# Design review: a minibinder for an Actinomycetes oxidoreductase

The target was a short-chain dehydrogenase/reductase family oxidoreductase from Actinomycetes.

Target sequence: MSSVLITGASKGIGRAIAVELAGRGHRVVATARQPETLADLDVDQRLRLDVTDQDSVDRAVEAAGSIDVLVSNAGATLRAPLESVPLSEVEKLFQLNTFGALRVAQAVLPAMRRVRLAVVQRLGQEGFVSDRSPRHR

Starting binder sequence: SNNYEVIVPPLDGDISRRALEDALELVLDLFPLREGDVVRLVEATRLADDLYGFIFHVRTSEGVYRVTVPDSD

Co-folded model of the target and the binder:
Amino acid sequence: MSSVLITGASKGIGRAIAVELAGRGHRVVATARQPETLADLDVDQRLRLDVTDQDSVDRAVEAAGSIDVLVSNAGATLRAPLESVPLSEVEKLFQLNTFGALRVAQAVLPAMRRVRLAVVQRLGQEGFVSDRSPRHR
Amino acid sequence: SNNYEVIVPPLDGDISRRALEDALELVLDLFPLREGDVVRLVEATRLADDLYGFIFHVRTSEGVYRVTVPDSD
Repeated sequence: MSSVLITGASKGIGRAIAVELAGRGHRVVATARQPETLADLDVDQRLRLDVTDQDSVDRAVEAAGSIDVLVSNAGATLRAPLESVPLSEVEKLFQLNTFGALRVAQAVLPAMRRVRLAVVQRLGQEGFVSDRSPRHR
Repeated sequence: SNNYEVIVPPLDGDISRRALEDALELVLDLFPLREGDVVRLVEATRLADDLYGFIFHVRTSEGVYRVTVPDSD
């Protein structure tokens, strides 16, 4: 049994990992920016964690307690053609996907003798997939 | 069924086999892998001073993911 902290656990692969690990008997601490999105997860702990906010990270890591594995999955994908995206939005995505993962890793590593970290990122090529606006509801 | 593929290319350097096996085991435990999924070790590299790590690509029906696993030793 391992204690696992997962960022970005409300949907997608982060949610699938949380469900899988809980089903295998691990202690799962699921986190999201909006913890109400975790309410339907059957996991050991549900915490607010905004990876872009150092104070949020510190509070969540303290509340989580001892962690053996960190799954850093918080991130965002651009849903528009790159030529139509302002540079400021690209910079925000980079901040979320790169520095967010680093903040959480830095908060967890000093408190643990043994740290297993998995930083999960959806590949950027899929992140820039041209997504037609919802033209057909 | 566990009919997924694992691809580990030959690696140069002073890569710890034990560290690689531990990192791979973690990736295989984390993902709900199914038939046709592929886990590929892309790189074993220095992530920072005194910190090595492994970069995997995990291809699933839901997407392709880069998974970075630092060696915690």

All structures and binding effects described here were predicted by computation, and none was measured in a laboratory.

## 1. D49E+P70V

The first mutant made two replacements in the starting binder. D49 lay in a loop with no lasting target contact, while P70, in strand 4, rested against the target's L117.

There was reason to expect much stronger binding from D49E+P70V, and it became the working design, the best so far and the base for subsequent mutants. E49 stayed clear of the target. V70 kept the packing on L117 and added backbone hydrogen bonding with it. Elsewhere, binder D22 gained a salt bridge to target R114 and binder L51 met target V115, while binder L26 and F31 lost packing on target R116 and V120, respectively. Valine has the backbone NH that proline lacks, so better strand pairing was the likely reason, although neither replacement was tested alone.

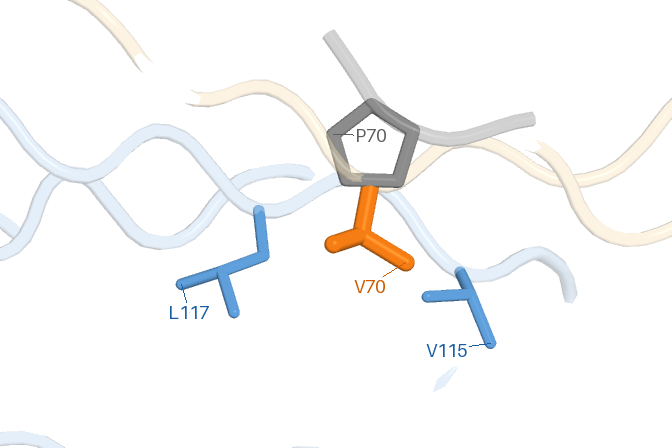
P70V beside target V115 and L117, with the old side chain in gray, the new one in orange and target residues in blue. Dashes in these pictures mark polar contacts in a single prediction; the text counts only contacts that most of the models share.

## 2. D29R+P32N

Binder D29, in helix 1, formed a salt bridge and other contacts with target R24 and a hydrogen bond to target H26. Binder P32, in the following loop, only grazed target E20.

Benchmarked against the working design, D29R+P32N ranked lower for predicted binding and was dropped. R29 kept the bond to H26 but put a positive charge beside R24, and N32 made only glancing contacts. Binder L30 also lost its packing on target L21. Exchanging attraction for repulsion was the probable cause, though P32N may have contributed.

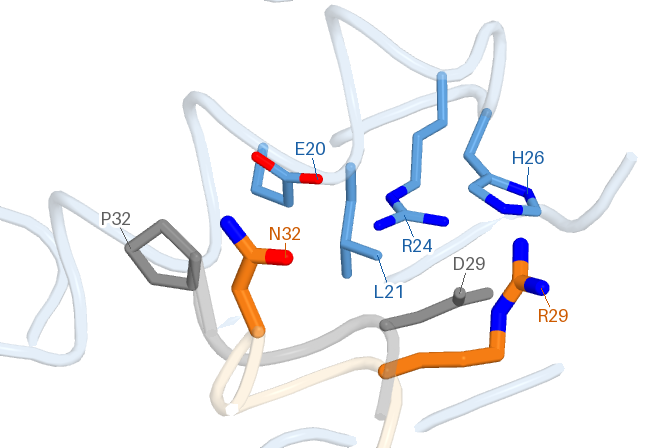
D29R+P32N with target E20, L21, R24 and H26.

## 3. D22S

Binder D22, in helix 1, made a salt bridge to target R114 and a backbone hydrogen bond to target R116.

For the D22S mutant, the computed strength of binding persisted at about the same level, and D22 was retained. Serine kept the backbone bond and hydrogen-bonded to both arginines. These bonds may have made up for the salt bridge, or the charge may have mattered little.

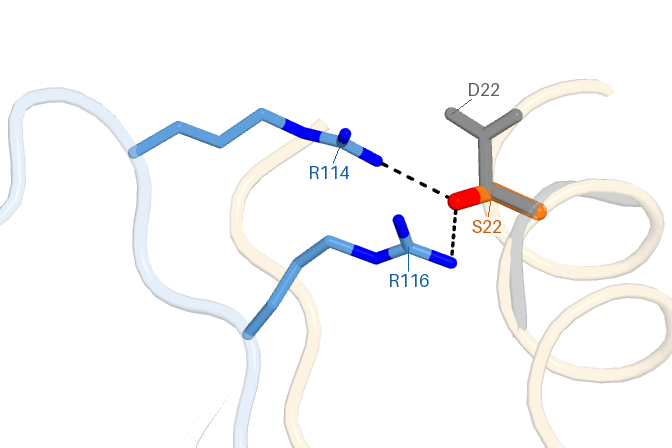
D22S with target R114 and R116.

## 4. P32R

This mutant changed only the binder's loop proline, which had the faintest contact with target E20.

P32R did little to help or hurt predicted binding and was not adopted. The arginine lay against E20, and neighboring binder F31 gained a backbone hydrogen bond to target R24. Despite the opposite charges, no salt bridge to E20 appeared, which may explain the lack of benefit.

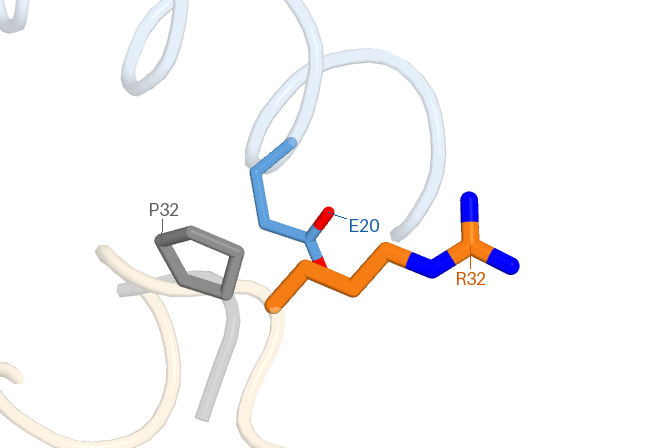
P32R with target E20.

## 5. L30M

Binder L30, in helix 1, packed against the target's helical residues I17 and L21.

There was reason to expect stronger binding from L30M, and it joined the working design. Methionine kept both partners and also reached V71 and A118 on the target's strands, while binder S72 came to rest on target V115. The longer, flexible, unbranched side chain probably filled the hydrophobic space between the target's helix and sheet more completely.

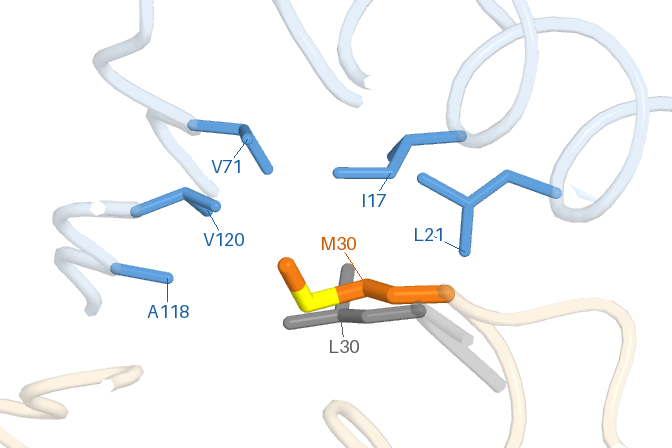
L30M among target I17, L21, V71, A118 and V120.

## 6. P32R with M30 in place

The loop replacement was repeated on the new working design, where binder P32 still only brushed target E20.

Against that design, the mutant ranked about equally for predicted binding, so proline stayed. R32 again leaned on E20 without a salt bridge. The same result in both backgrounds suggested that this contact was worth little.

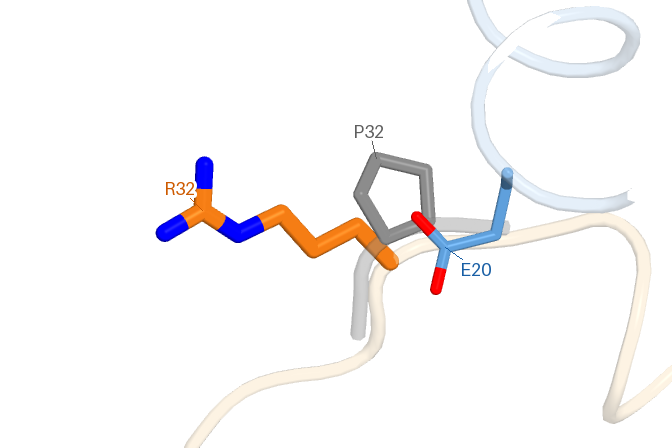
P32R, in the M30 background, with target E20.

## 7. D29E+M30L

Binder D29 had a salt bridge to target R24 and a hydrogen bond to target H26. Next to it, M30 touched target I17, L21, V71 and A118.

For D29E+M30L, the modelled strength of binding shrank, and the working design stood. E29 still contacted R24 and H26, but the salt bridge was gone even though the charge was conserved. L30 no longer reached V71 or A118. Undoing the methionine gain could have accounted for the decline by itself, leaving the effect of D29E uncertain.

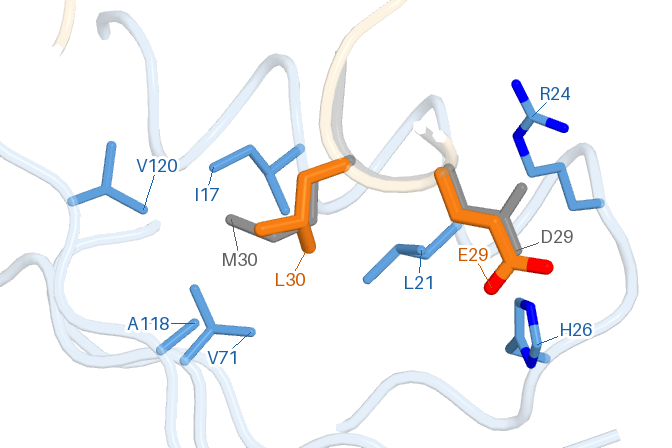
D29E+M30L with target I17, L21, R24, H26, V71, A118 and V120.

## 8. M30F+E43P

Here the binder's M30, seated among target I17, L21, V71 and A118, was replaced together with E43, a strand 2 residue with no persistent target contact.

The pair hurt predicted binding and was discarded. F30 kept I17, L21 and A118 but traded V71 for V120, and P43 remained away from the target. Binder P32 picked up target I13 and A16, while binder D29, L51 and V64 lost packing on target R24, V115 and L123, respectively. The rigid ring may have shifted the binder, or proline may have disturbed strand 2. This mutant could not separate the two.

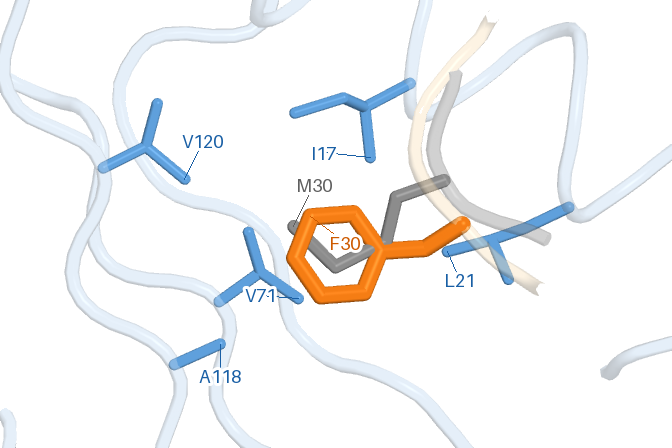
M30F among target I17, L21, V71, A118 and V120.

## 9. M30L+D71E

This mutant changed the binder's M30, with its hydrophobic contacts across the target's helix and sheet, and the binder's D71, which formed a salt bridge from strand 4 to target R114.

There was reason to expect far weaker binding from M30L+D71E, and it was set aside. Leucine again lost target V71 and A118. E71 formed salt bridges to both R114 and R116 and packed on R116. The drop was larger than the earlier gain from L30M, hinting that glutamate carried a cost too, but its apparently favorable contacts did not explain why.

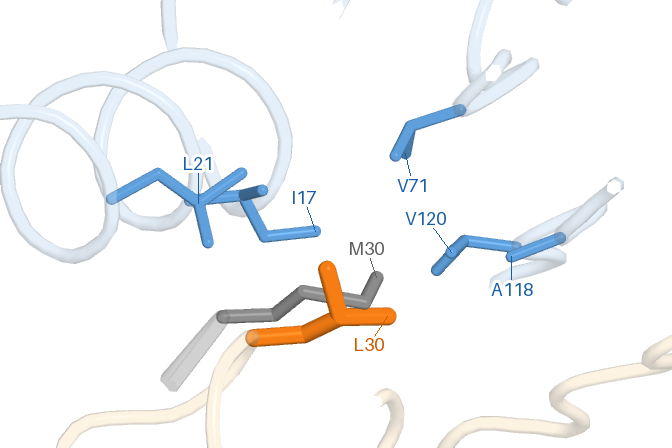
M30L among target I17, L21, V71, A118 and V120.

## 10. T60V

Binder T60, in strand 3, had no regular contact with the target.

Compared with the working design, T60V ranked about level for predicted binding and was not kept. Valine made no steady contact either, so removing the hydroxyl probably mattered little. New packing of binder F31 on target I17 and binder Y65 on target V120 brought no evident benefit.

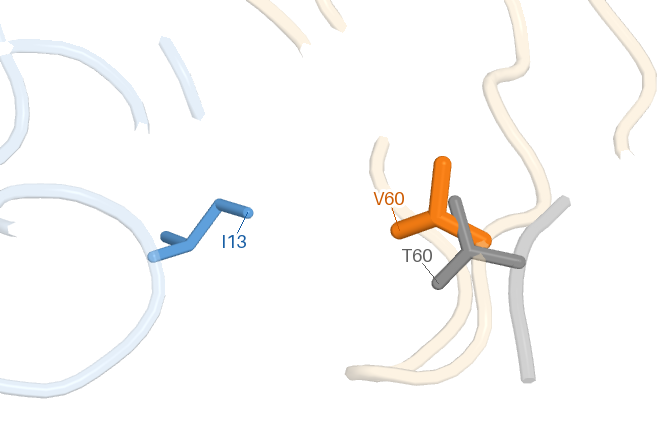
T60V with target I13.

## 11. V64I+V69P

Both replacements fell in the binder's strand 4. V64 paired through its backbone with target L123 and G124 and packed on L123, whereas V69 just skimmed target L117 and A118.

For this mutant, the expected strength of binding fell, and both valines were retained. I64 held on to L123 but lost the bond to G124, and P69 remained a marginal contact. A proline within the pairing strand could have distorted it, although V64I could not be cleared of blame.

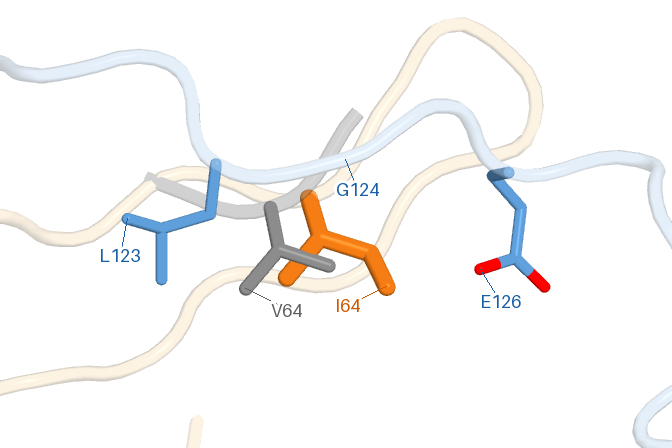
V64I with target L123, G124 and E126.

## 12. T68F+V69I

In the same binder strand, T68 hydrogen-bonded backbone to backbone with target V119, and V69 lightly touched target L117 and A118.

T68F+V69I hurt computed binding and was not carried forward. F68 preserved the backbone pairing, and I69 packed more firmly on A118. These contacts did not account for the loss. Extra bulk along a closely paired strand was one possibility, with neither replacement singled out.

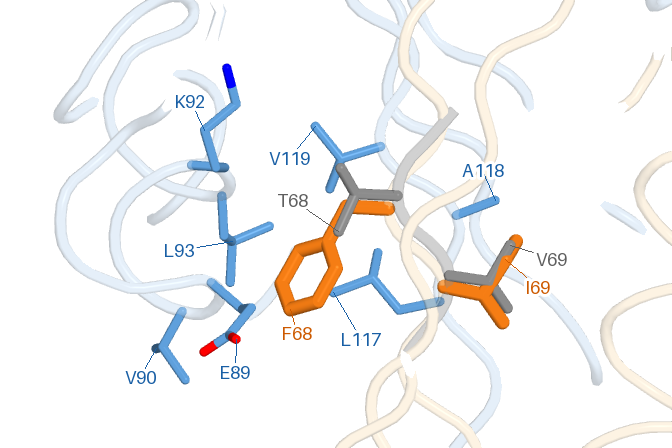
T68F+V69I with target E89, V90, K92, L93, L117, A118 and V119.

## 13. D22G+R59K

Each old binder residue made a salt bridge: D22 to target R114, and R59, in strand 3, to target E126, which it also packed against.

There was reason to expect neither much stronger nor much weaker binding, and the working design was unchanged. G22 only grazed target R116, and K59 had no steady partner. Together with D22S, this suggested that these salt bridges were dispensable, perhaps because water competes well for exposed charges.

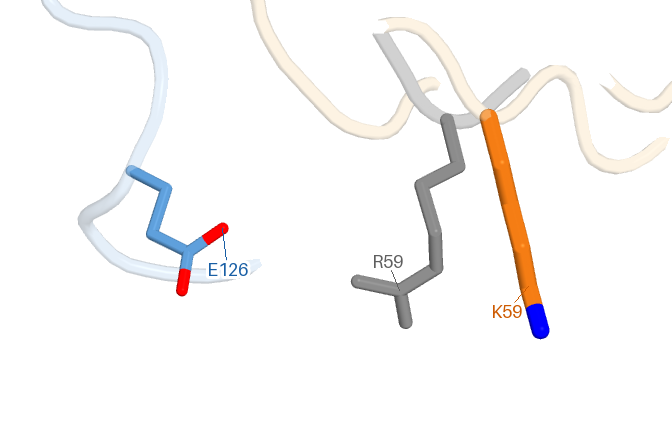
R59K with target E126.

## 14. L28M

Binder L28, in helix 1, made only passing contact with target R24.

Set against the working design, L28M ranked about the same for predicted binding, and leucine stayed. M28 was just as marginal, although binder P32 settled onto target E20. Unlike position 30, this site apparently offered methionine no hydrophobic space to fill.

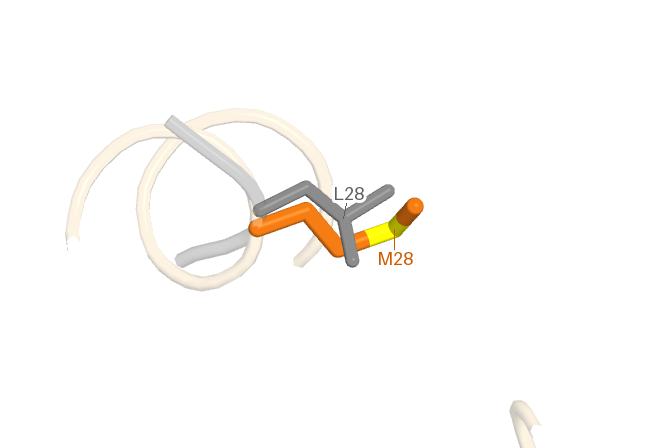
L28M, with no target residue near enough to be drawn.

## 15. D71Q

This mutant changed only binder D71, the strand 4 residue salt-bridged to target R114.

For D71Q, the predicted strength of binding grew, and the replacement entered the working design. Glutamine gave up the salt bridge and instead hydrogen-bonded to and packed on target R116. Length alone seemed an unlikely explanation, since glutamate had also reached R116, in a mutant that fared poorly. A neutral amide may have been cheaper to strip of water than a carboxylate, though the confounding M30L made that comparison tentative.

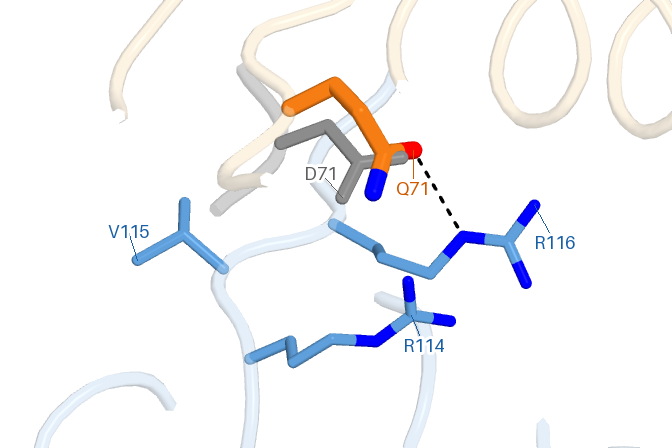
D71Q with target R114, V115 and R116.

## 16. F31W

Binder F31, in the loop after helix 1, packed against target I13.

F31W hurt predicted binding, so phenylalanine was kept. Tryptophan still touched I13 and gained a backbone hydrogen bond to target R24, but binder M30 lost its contact with target V71. The larger ring may have eased the neighboring methionine out of its seat.

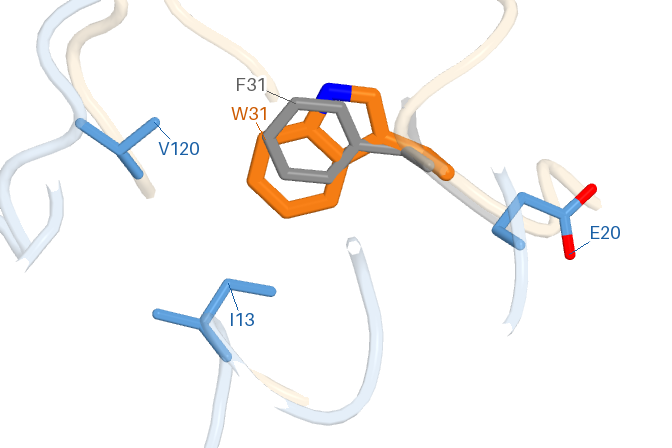
F31W with target I13, E20 and V120, with the old binder superimposed on the new pose.

## 17. F31H

The same binder phenylalanine, resting on target I13, was next replaced with histidine.

There was reason to expect weaker binding from F31H, and it too was dropped. H31 made only slight contact with target I13, E20 and R24. The smaller, more polar ring probably covered I13 poorly. Taken with F31W, this pointed to a site suited to phenylalanine's size and nonpolar character.

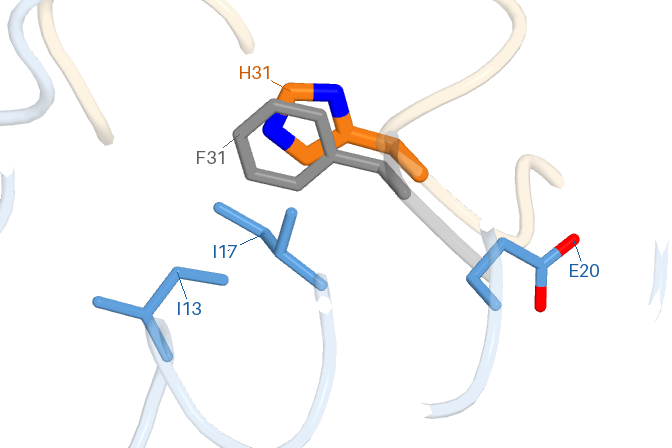
F31H with target I13, I17 and E20.

## 18. P10W

Binder P10 sat in a loop with no consistent target contact.

Relative to the working design, P10W ranked about equally for predicted binding and was not adopted. Tryptophan found no steady partner either, so its large surface presumably had nothing on the target to cover.

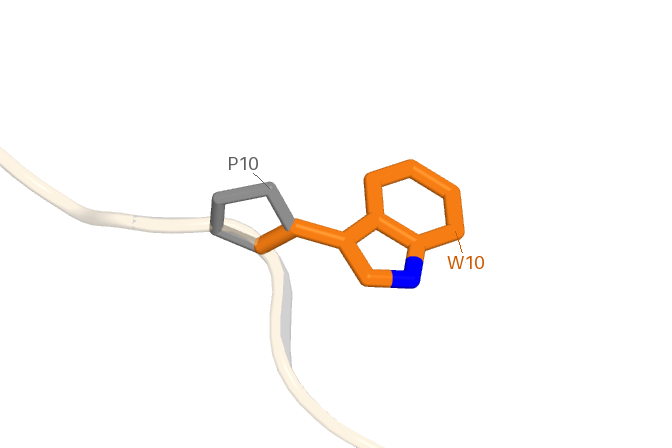
P10W, with the old binder superimposed on the new pose and no target residue near enough to be drawn.

## The best design

The best design was the one reached in mutant 15, carrying L30M+D49E+P70V+D71Q. Its predicted binding was far better than that of the starting binder, and its interface was modelled with confidence.

Final binder sequence: SNNYEVIVPPLDGDISRRALEDALELVLDMFPLREGDVVRLVEATRLAEDLYGFIFHVRTSEGVYRVTVVQSD

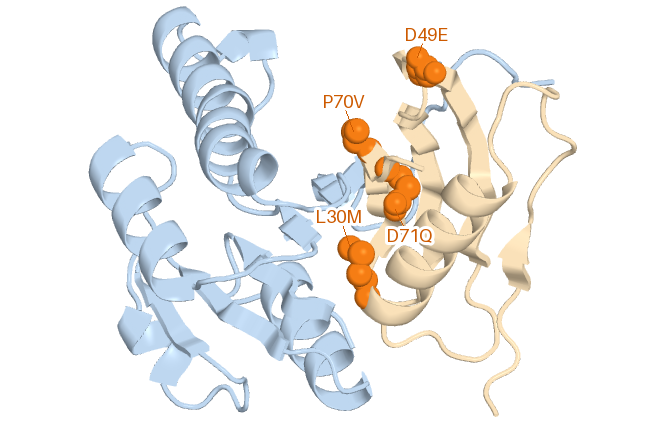
The whole final complex, with the target in pale blue, the binder in pale orange and the side chains that differ from the start as orange spheres.

## What the predictions favored

The predictions favored a binder strand paired along the target's V115 to L123. Binder V64, R66, T68, V70 and S72 made backbone hydrogen bonds with target L123, Q121, V119, L117 and V115, respectively, while binder Y65 and V67 covered target I13 and V120. Valine at binder position 70 appeared preferable to proline. Mutants that put proline or extra bulk into this strand fared worse, although always with two replacements at once.

The hydrophobic region around target I13, I17, L21, V71 and A118 favored methionine at binder position 30 and phenylalanine at 31. Leucine at 30 fell short, phenylalanine there was doubtful, and both tryptophan and histidine at 31 lowered predicted binding.

Among the polar positions, the predictions favored neutral glutamine at binder 71, against target R116. They also supported keeping aspartate at binder 29, beside target R24 and H26, and avoiding a positive charge there, though on evidence from paired replacements only. Salt bridges were otherwise a poor guide, since those from binder 22 and 59 seemed expendable. The replacements tried at binder 10, 28, 32 and 60, on the fringe of the interface or beyond it, offered no predicted gain.